# An antibody Fv against a putative cyanobacterial endonuclease

The target is a putative restriction endonuclease domain-containing protein from Cyanobacteriota, possibly just one domain of it. The site combines a helical face with neighboring strands and loops.

Target sequence: MELTAEGDLIIMPPTGGESGIRNSDLNADLVIWNRQTRLGYVFDSSTIFKLPNGAKRSPDVSWVIRERWEALSAEDRRRFPPLCPDFVIELRSETDSLPPLQRKMEEYLANGLRLGWLLDPQTPLAEIYRPDREVETLNFSTQQISPSLSGELVLPEFILDLTSIFHFE

Starting Fv: VH: EVQLLESGGGLVQPGGSLRLSCAASGFTISDDIMAWVRQAPGKGLEWVSLLFTYVGHTYYADSVKGRFTISRDNSKNTLFLQMNRLRVEDTAVYFCVRSRRYGPLYSDLWGRGTLVTVSS VL: DIQMTQSPSTLSASVGDRVTMTCRASQTVEPLLAWYQQKPGKAPKLLIYQADTLQSGIPSRFSGSGSGTEFTLTISSLQPDDVATYYCQQIYSGRTFGLGTKVEIK

Predicted complex (target, then binder):
């Protein structure tokens, strides 16, 4: 359940089994990396963030750098955190269309996101969102590219293997 | 049991080429992060190249970029460093190192090193 | 590039002394800092990772501390087996090493 900046309520259908597996694997990879680095905090799809523009969004996977999270009051930590995550993954499920997810990713950028990944196993593709840059698209159906994504300087030495996520077998 | 063994070092003239090998035993290199680190005689440690073997992602120090190529052969469980257009300042002991993908990201396993000498 | 500065470059102490050496980074790298020990003629060995966590099999006389840009390796009671050069390394951006601190027995 989400709210747009305009106050419109969005009710989401339950995640299908394959998307549930993909979401669990994505969260696990990031949590393992984060336990080793201790650079921040990882959040699952049940967490709602109150963005600066007033929208309330629940990314599939999110991460906030330690100093930003720890600067919040105890009250803000217990409620909807009043910040945009530093990093977000949105995973396209069977019931999602691509354009609404792309608009969510642009909204995160406008509200302070430092790095975002939109993962679409159906096409299949990945889109990489960075401030002040055009969206980079990796299309795995027509390219001979190793299917991986780098966390760059936002998530140092986090390299996500997309092979199992996209089921290229 | 778990070990890395480098080979292929030797004397080479400036502008020459060498290929270093690193045989791994007791673990599978395709699951980890592999690297080459060098140490010039009497000097400190310097990262040369890094390979995330599970996805093929590579990094190179600026001093070797375009001249050195890190690679592997998973069927032989072996890491390689192709060194072209060698310079005198490339003279060093070259260590093969491992970092665990699902453990500490630091270099927890080092080979014995192989000496590369670049001189006329 | 993150520059790593170690001090002192050489340290002489007696067996049983408490020995302290420092590593400074040009920007924050906390907690992504490791310490390695290298004995003459040998490959380096990981001692400490994540600034303060002791690697399995390393004697408890070794400890690490620090935050932000400044980190310390301490040997609580120096032993003859501890004669070595000690390197710090960050992995926040790249994987740069310090120039090392050589520890000697008086």
């Amino acid at each position: 359940m989400e709210l747009t900046a305009e106050g419109d309520l969005i009710i989401m259908p339950p995640t299908g089994g394959e998307s549930g597996i993909r979401n669990s694997d994505l969260n696990a990879d990031l949590v393992i990396w984060n336990r080793q680095t201790r650079l921040g905090y990882v959040f699952d799809s049940s967490t709602i963030f109150k963005l600066p523009n007033g929208a309330k969004r629940s990314p599939d996977v999110s991460w906030v750098i330690r100093e930003r999270w720890e600067a919040l009051s105890a009250e803000d930590r217990r409620r909807f955190p009043p910040l945009c995550p530093d990093f977000v993954i949105e995973l396209r499920s069977e019931t999602d269309s691509l354009p609404p997810l792309q608009r969510k990713m642009e909204e995160y950028l406008a509200n302070g996101l430092r790095l975002g990944w939109l993962l679409d196993p159906q096409t299949p593709l990945a889109e990489i969102y960075r401030p002040d840059r055009e969206v980079e698209t990796l299309n795995f159906s027509t390219q001979q590219i190793s299917p991986s994504l780098s966390g760059e300087l936002v998530l140092p030495e986090f390299i996500l293997d997309l092979t199992s996520i996209f089921h290229f077998e | 049991e778990v070990q890395l063994l480098e080979s292929g070092g030797g004397l080479v003239q400036p502008g020459g080429s060498l290929r270093l090998s690193c045989a791994a035993s007791g673990f599978t290199i395709s699951d980890d992060i592999m690297a080459w680190v060098r140490q010039a005689p009497g000097k400190g440690l310097e990262w040369v190249s890094l390979l995330f073997t599970y996805v093929g992602h590579t990094y190179y120090a600026d001093s070797v970029k375009g001249r050195f190529t890190i690679s592997r052969d998973n069927s032989k469980n072996t890491l390689f460093l192709q060194m072209n257009r060698l310079r005198v300042e490339d003279t060093a002991v070259y260590f093969c190192v491992r970092s665990r993908r699902y453990g500490p990201l630091y270099s927890d396993l080092w080979g014995r090193g192989t000496l590369v000498t670049v001189s006329s | 590039d993150i520059q790593m500065t170690q001090s002192p470059s050489t340290l002489s102490a007696s067996v049983g002394d408490r020995v302290t050496m420092t590593c400074r980074a040009s920007q924050t790298v906390e907690p992504l800092l490791a310490w390695y020990q290298q004995k003459p003629g040998k490959a380096p060995k990981l001692l400490i990772y994540q600034a303060d966590t002791l690697q399995s099999g390393i004697p408890s006389r070794f400890s690490g501390s620090g935050s932000g840009t400044e980190f310390t390796l301490t040997i609580s009671s120096l032993q003859p087996d501890d004669v070595a050069t000690y390197y710090c390394q960050q992995i926040y951006s790249g994987r740069t090493f310090g120039l090392g601190t050589k520890v000697e027995i008086k």

Every structure and binding outcome here comes from computation, not experiment. Antibody residues are marked HC (heavy chain) or LC (light chain), and unmarked residues belong to the target. Numbering is sequential along each chain.

At the start, CDR-H2 lies against strand residues S148, I159 and D161, while CDR-H3 meets helical I32 and Q36. The light chain covers T37 through L39, P156 and E157. Each mutant is compared with the parent sequence, the best design up to that point.

## The heavy-chain loops and CDR-L3

The first mutant is HC Y54L/L105H. HC Y54 hydrogen-bonds to the backbone of I159, and HC L105 rests against Q36. The pair is strongly disfavored by the calculation, which finds no reliable binding pose. Leucine cannot make a side-chain hydrogen bond and histidine is more polar than the residue it replaces, but either change could be responsible.

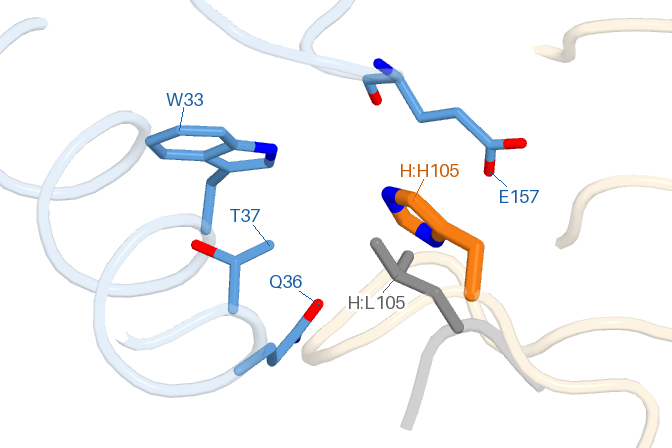
HC L105H is overlaid on the parent's pose near W33, Q36, T37 and E157, with the old side chain gray, the new one orange and the target blue. Dashes in these pictures mark polar contacts in a single prediction; a bond that most other predictions lack is treated as absent in the text.

HC F52I replaces a ring that sits against E157 and I159. Predicted affinity decreases sharply, and the complex becomes too uncertain to assign contacts. A shorter, β-branched side chain probably cannot fill the space of the flat ring.

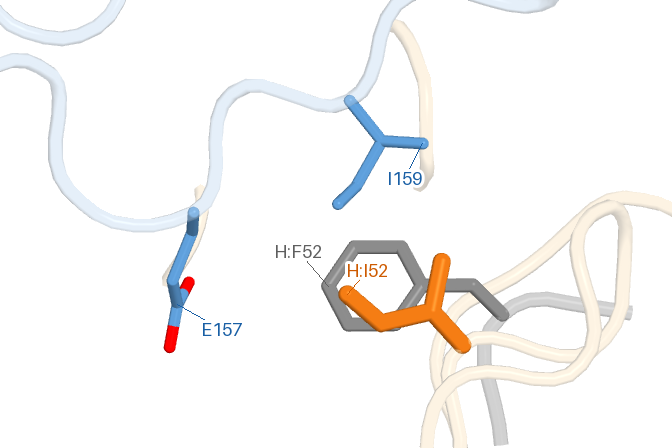
HC F52I is shown beside E157 and I159.

HC F52E puts an acid in place of the same ring. It ranks far worse, again without a dependable pose. A carboxylate is probably ill suited to a spot between nonpolar I159 and acidic E157.

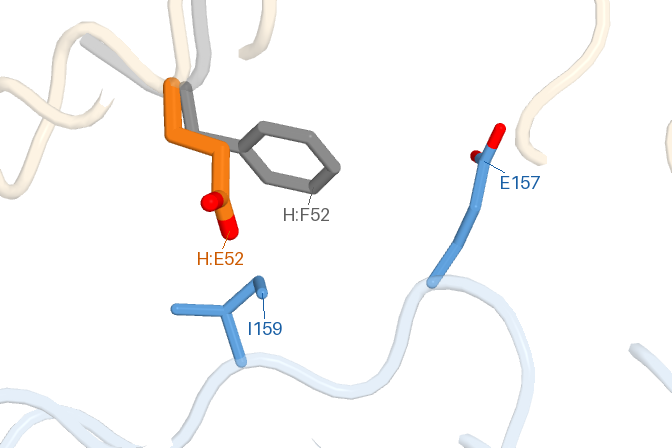
HC F52E is superimposed on the parent's pose by E157 and I159.

HC F52Y/LC R95H adds a hydroxyl to that ring and replaces the arginine that forms a salt bridge with E157. The calculation strongly disfavors this mutant and cannot place it with confidence. Histidine is shorter and mostly neutral, so the salt bridge is unlikely to survive. The effect of tyrosine alone is unknown.

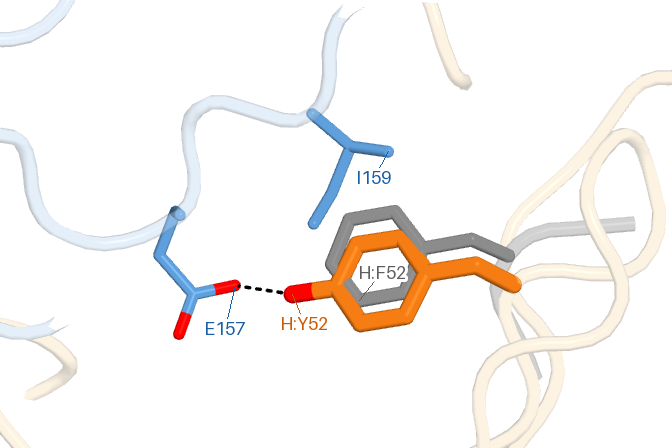
HC F52Y appears with E157 and I159.

LC R95A removes the partner of E157 and changes nothing else. Predicted affinity falls steeply, and no trustworthy pose emerges. This isolates the arginine, whose charge pairing likely helps anchor the Fv. The starting design remains the parent sequence.

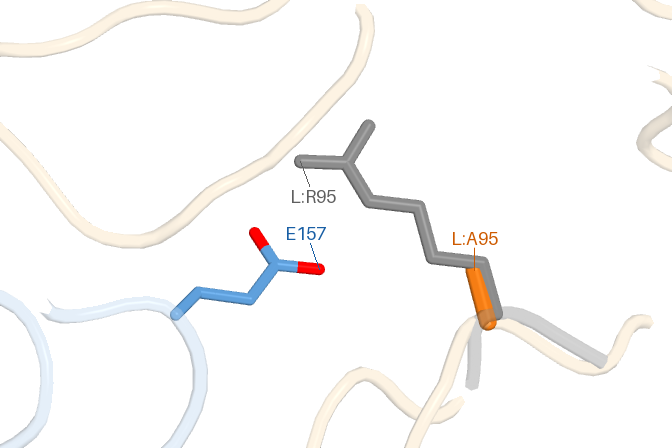
LC R95A is laid over the parent's pose next to E157.

## CDR-H2 and the light-chain surface

In HC Y54W/LC E30Y, the outgoing tyrosine bonds to the I159 backbone, while the glutamate only grazes L39. The mutant ranks better and becomes the parent sequence. HC W54 keeps the backbone bond and also lies against I159, and LC Y30 covers L39 and I65. LC Q50 shifts its backbone partner from Q36 to T37, and LC Y92 gains a hydrogen bond to the L153 backbone. Both new rings plausibly bury nonpolar surface, although their contributions cannot be separated.

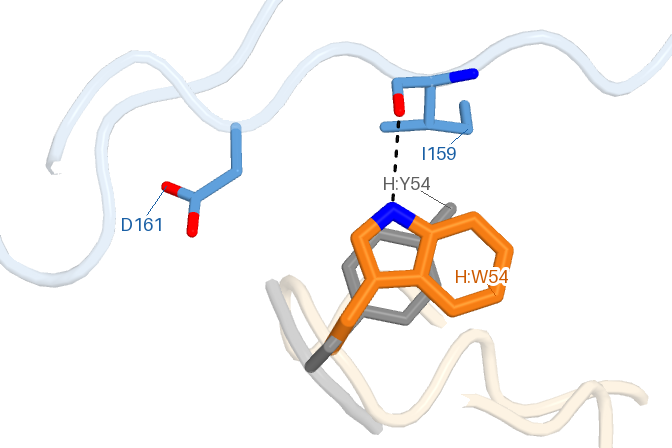
HC Y54W is drawn with I159 and D161.

LC Y92K/G94S replaces the tyrosine that bonds to L153 and nestles against L153 and P156, along with a glycine that has no stable contact. A large decrease in predicted affinity follows. LC K92 hardly reaches either residue, and LC S94 finds no lasting partner. LC Y30 also loses L39 and I65, and LC Q50 returns to Q36. Losing the ring may loosen the whole light-chain surface, though serine could also alter the loop.

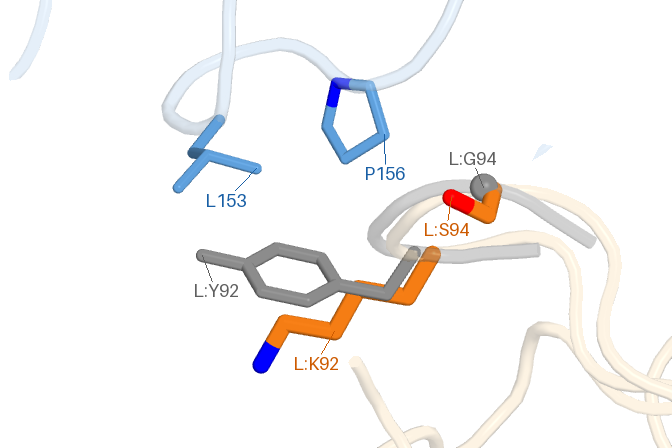
LC Y92K/G94S is shown near L153 and P156.

Next is HC H57I/P104G. In the parent sequence, the histidine hydrogen-bonds to S148 and leans on I159, while the proline just brushes Q36. This combination ranks far worse. HC I57 keeps only faint contact with S148 and I159, although the HC G104 backbone now bonds to Q36. The lost serine bond, a more flexible CDR-H3, or both may account for the drop.

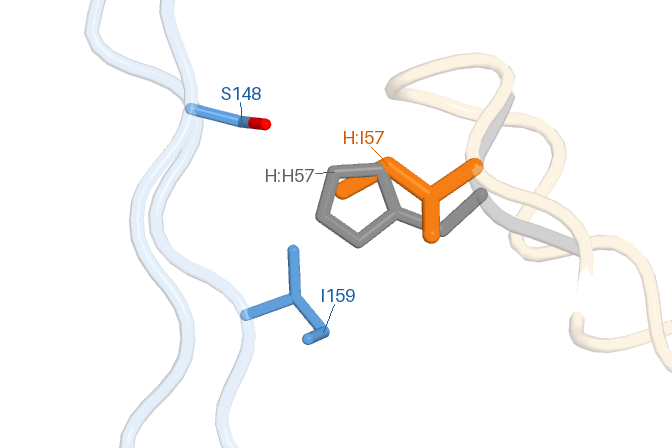
HC H57I is pictured with S148 and I159.

HC I33V/LC Y30E shortens an isoleucine at the fringe of E157 and reverts the tyrosine covering L39 and I65. It is heavily disfavored by the calculation. HC V33 stays marginal, LC E30 scarcely meets L39, and LC Q50 loses its hold on T37. The contacts suggest that uncovering the nonpolar patch is costly, but the valine may contribute.

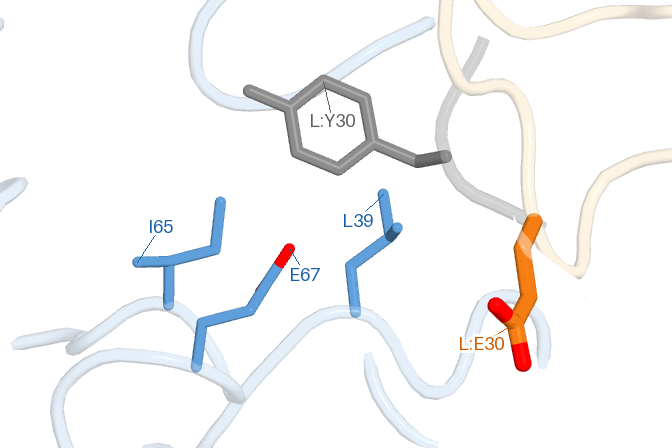
LC Y30E is displayed alongside L39, I65 and E67.

## The heavy chain along the strands and helix

HC H57R changes only the histidine that meets S148 and I159. Predicted affinity increases, and the replacement joins the parent sequence. Arginine hydrogen-bonds to both the side chain and backbone of S148 and stretches along S148, L149, S150 and I159, although LC P31 loses contact with L39. Its length and hydrogen-bond donors seem well matched to this serine-rich strand.

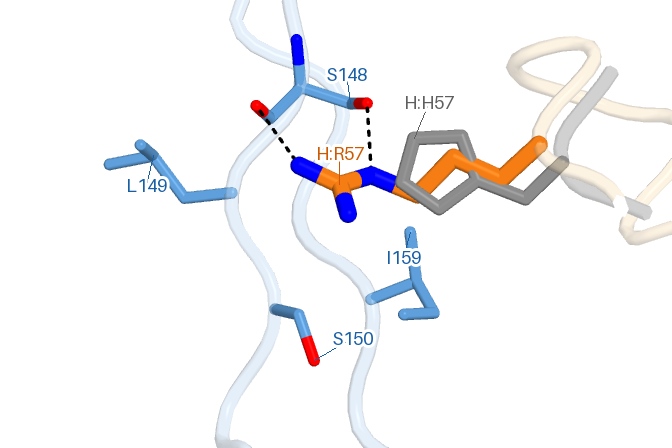
HC H57R is shown with S148, L149, S150 and I159.

HC F52L revisits the phenylalanine, whose main contact is now I159. The mutant ranks worse. Leucine still touches I159 and LC P31 regains L39, but HC R57 no longer lies closely against S148 and L149. The ring may support the neighboring loop geometry in a way that aliphatic side chains do not.

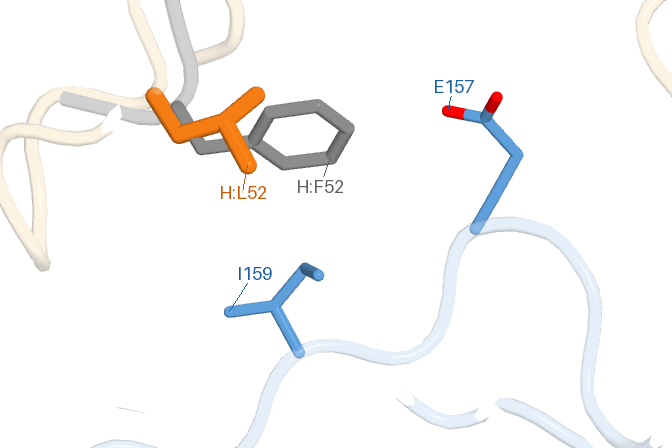
HC F52L is drawn next to E157 and I159.

HC G103L adds a side chain where glycine now only skims Q36. The calculation disfavors it. Leucine does settle against Q36, but HC R57 again loosens from S148 and L149. Extra bulk on the helix side may shift the Fv at the expense of the strand.

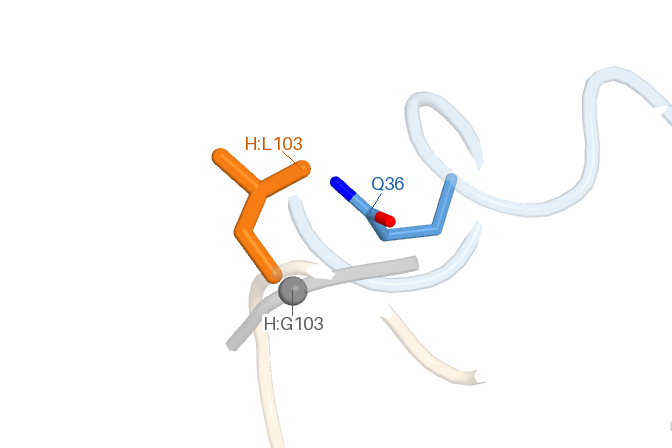
HC G103L appears beside Q36.

HC I33V/Y102L combines the shortening near E157 with replacement of the tyrosine resting on I32. Predicted affinity decreases. HC V33 has no persistent contact, while HC L102 still meets I32. Leucine may cover the helix less well, but the contacts do not settle which replacement matters.

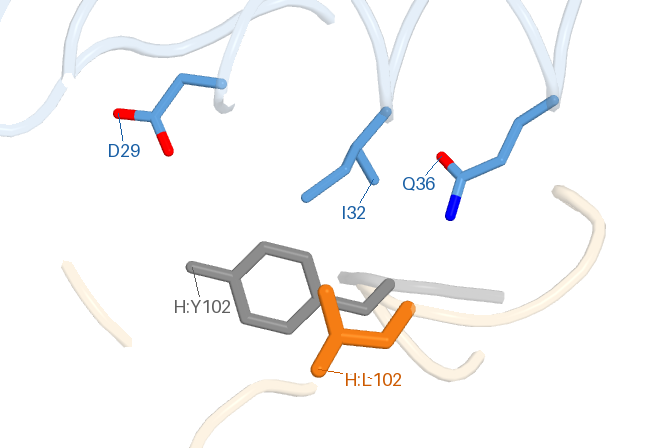
HC Y102L is shown among D29, I32 and Q36.

HC V55D replaces a valine tucked against S148, I159 and D161. It ranks far worse, with no credible pose. Aspartate would probably crowd a like charge against D161 while removing nonpolar cover from I159.

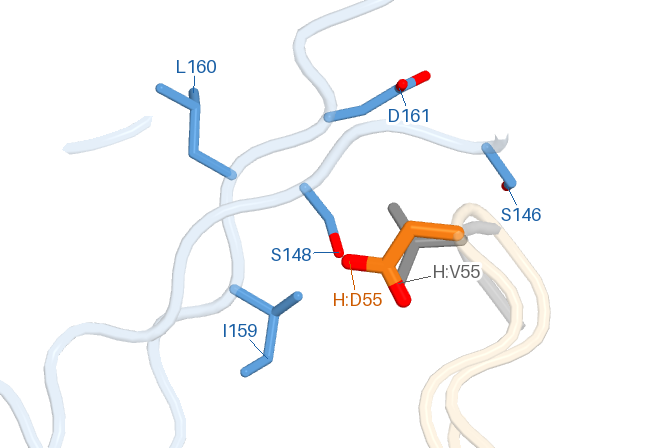
HC V55D is overlaid on the parent's pose with S146, S148, I159, L160 and D161.

HC L105M alters a leucine now in only glancing contact with W33, T37 and E157. The ranking is essentially unchanged, and the parent sequence stays. Methionine reaches W33, while HC R57 loses some contact with S148, so the two effects may cancel.

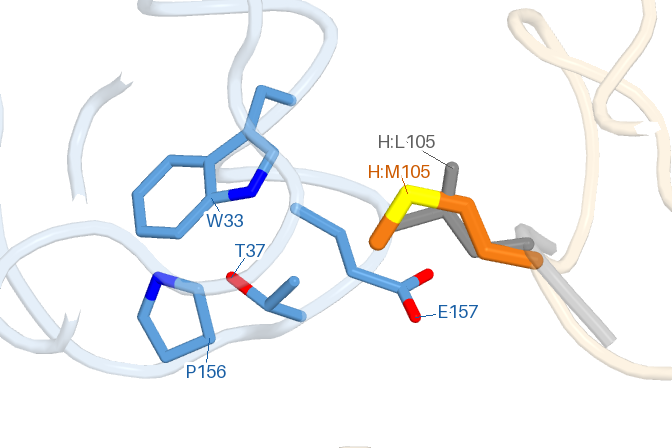
HC L105M is pictured with W33, T37, P156 and E157.

HC L50Y enlarges a residue at the edge of E157. Predicted affinity holds about level, so leucine is retained. Tyrosine is just as peripheral, which probably explains the indifference.

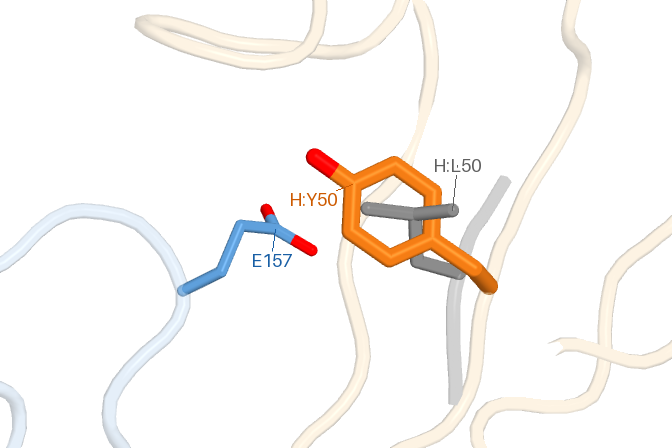
HC L50Y is shown near E157.

## The whole interface

The best design carries HC Y54W/H57R and LC E30Y. It ranks far better than the start, and its modelled interface is confident.

Final Fv: VH: EVQLLESGGGLVQPGGSLRLSCAASGFTISDDIMAWVRQAPGKGLEWVSLLFTWVGRTYYADSVKGRFTISRDNSKNTLFLQMNRLRVEDTAVYFCVRSRRYGPLYSDLWGRGTLVTVSS VL: DIQMTQSPSTLSASVGDRVTMTCRASQTVYPLLAWYQQKPGKAPKLLIYQADTLQSGIPSRFSGSGSGTEFTLTISSLQPDDVATYYCQQIYSGRTFGLGTKVEIK

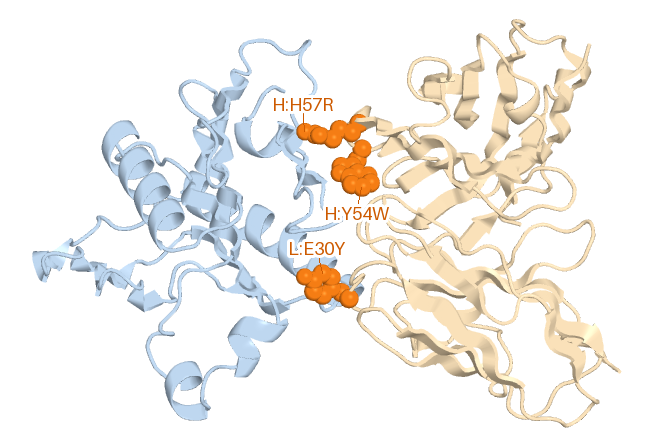
The final complex has the target in pale blue, the Fv in pale orange and side chains that differ from the start as orange spheres.

The predictions favor a binder that surrounds I159 with phenylalanine at HC 52, a hydrogen-bonding aromatic such as tryptophan at HC 54, and a nonpolar valine at HC 55. A long hydrogen-bond donor, arginine at HC 57, suits the S148 strand. Arginine at LC 95 pairs with E157, and HC R101 pairs with D29 in the final model, though that position is untested.

The favored light chain also offers tyrosine at LC 30 for L39 and I65, and at LC 92 for L153 and P156. HC Y102 similarly covers I32. Support for these rings comes from paired replacements and is less certain.

The calculations argue against acids at HC 52 or HC 55, aliphatic substitutes for HC F52, removal of LC R95 and bulk at HC G103. HC 50 tolerates tyrosine and HC 105 methionine, with no predicted gain.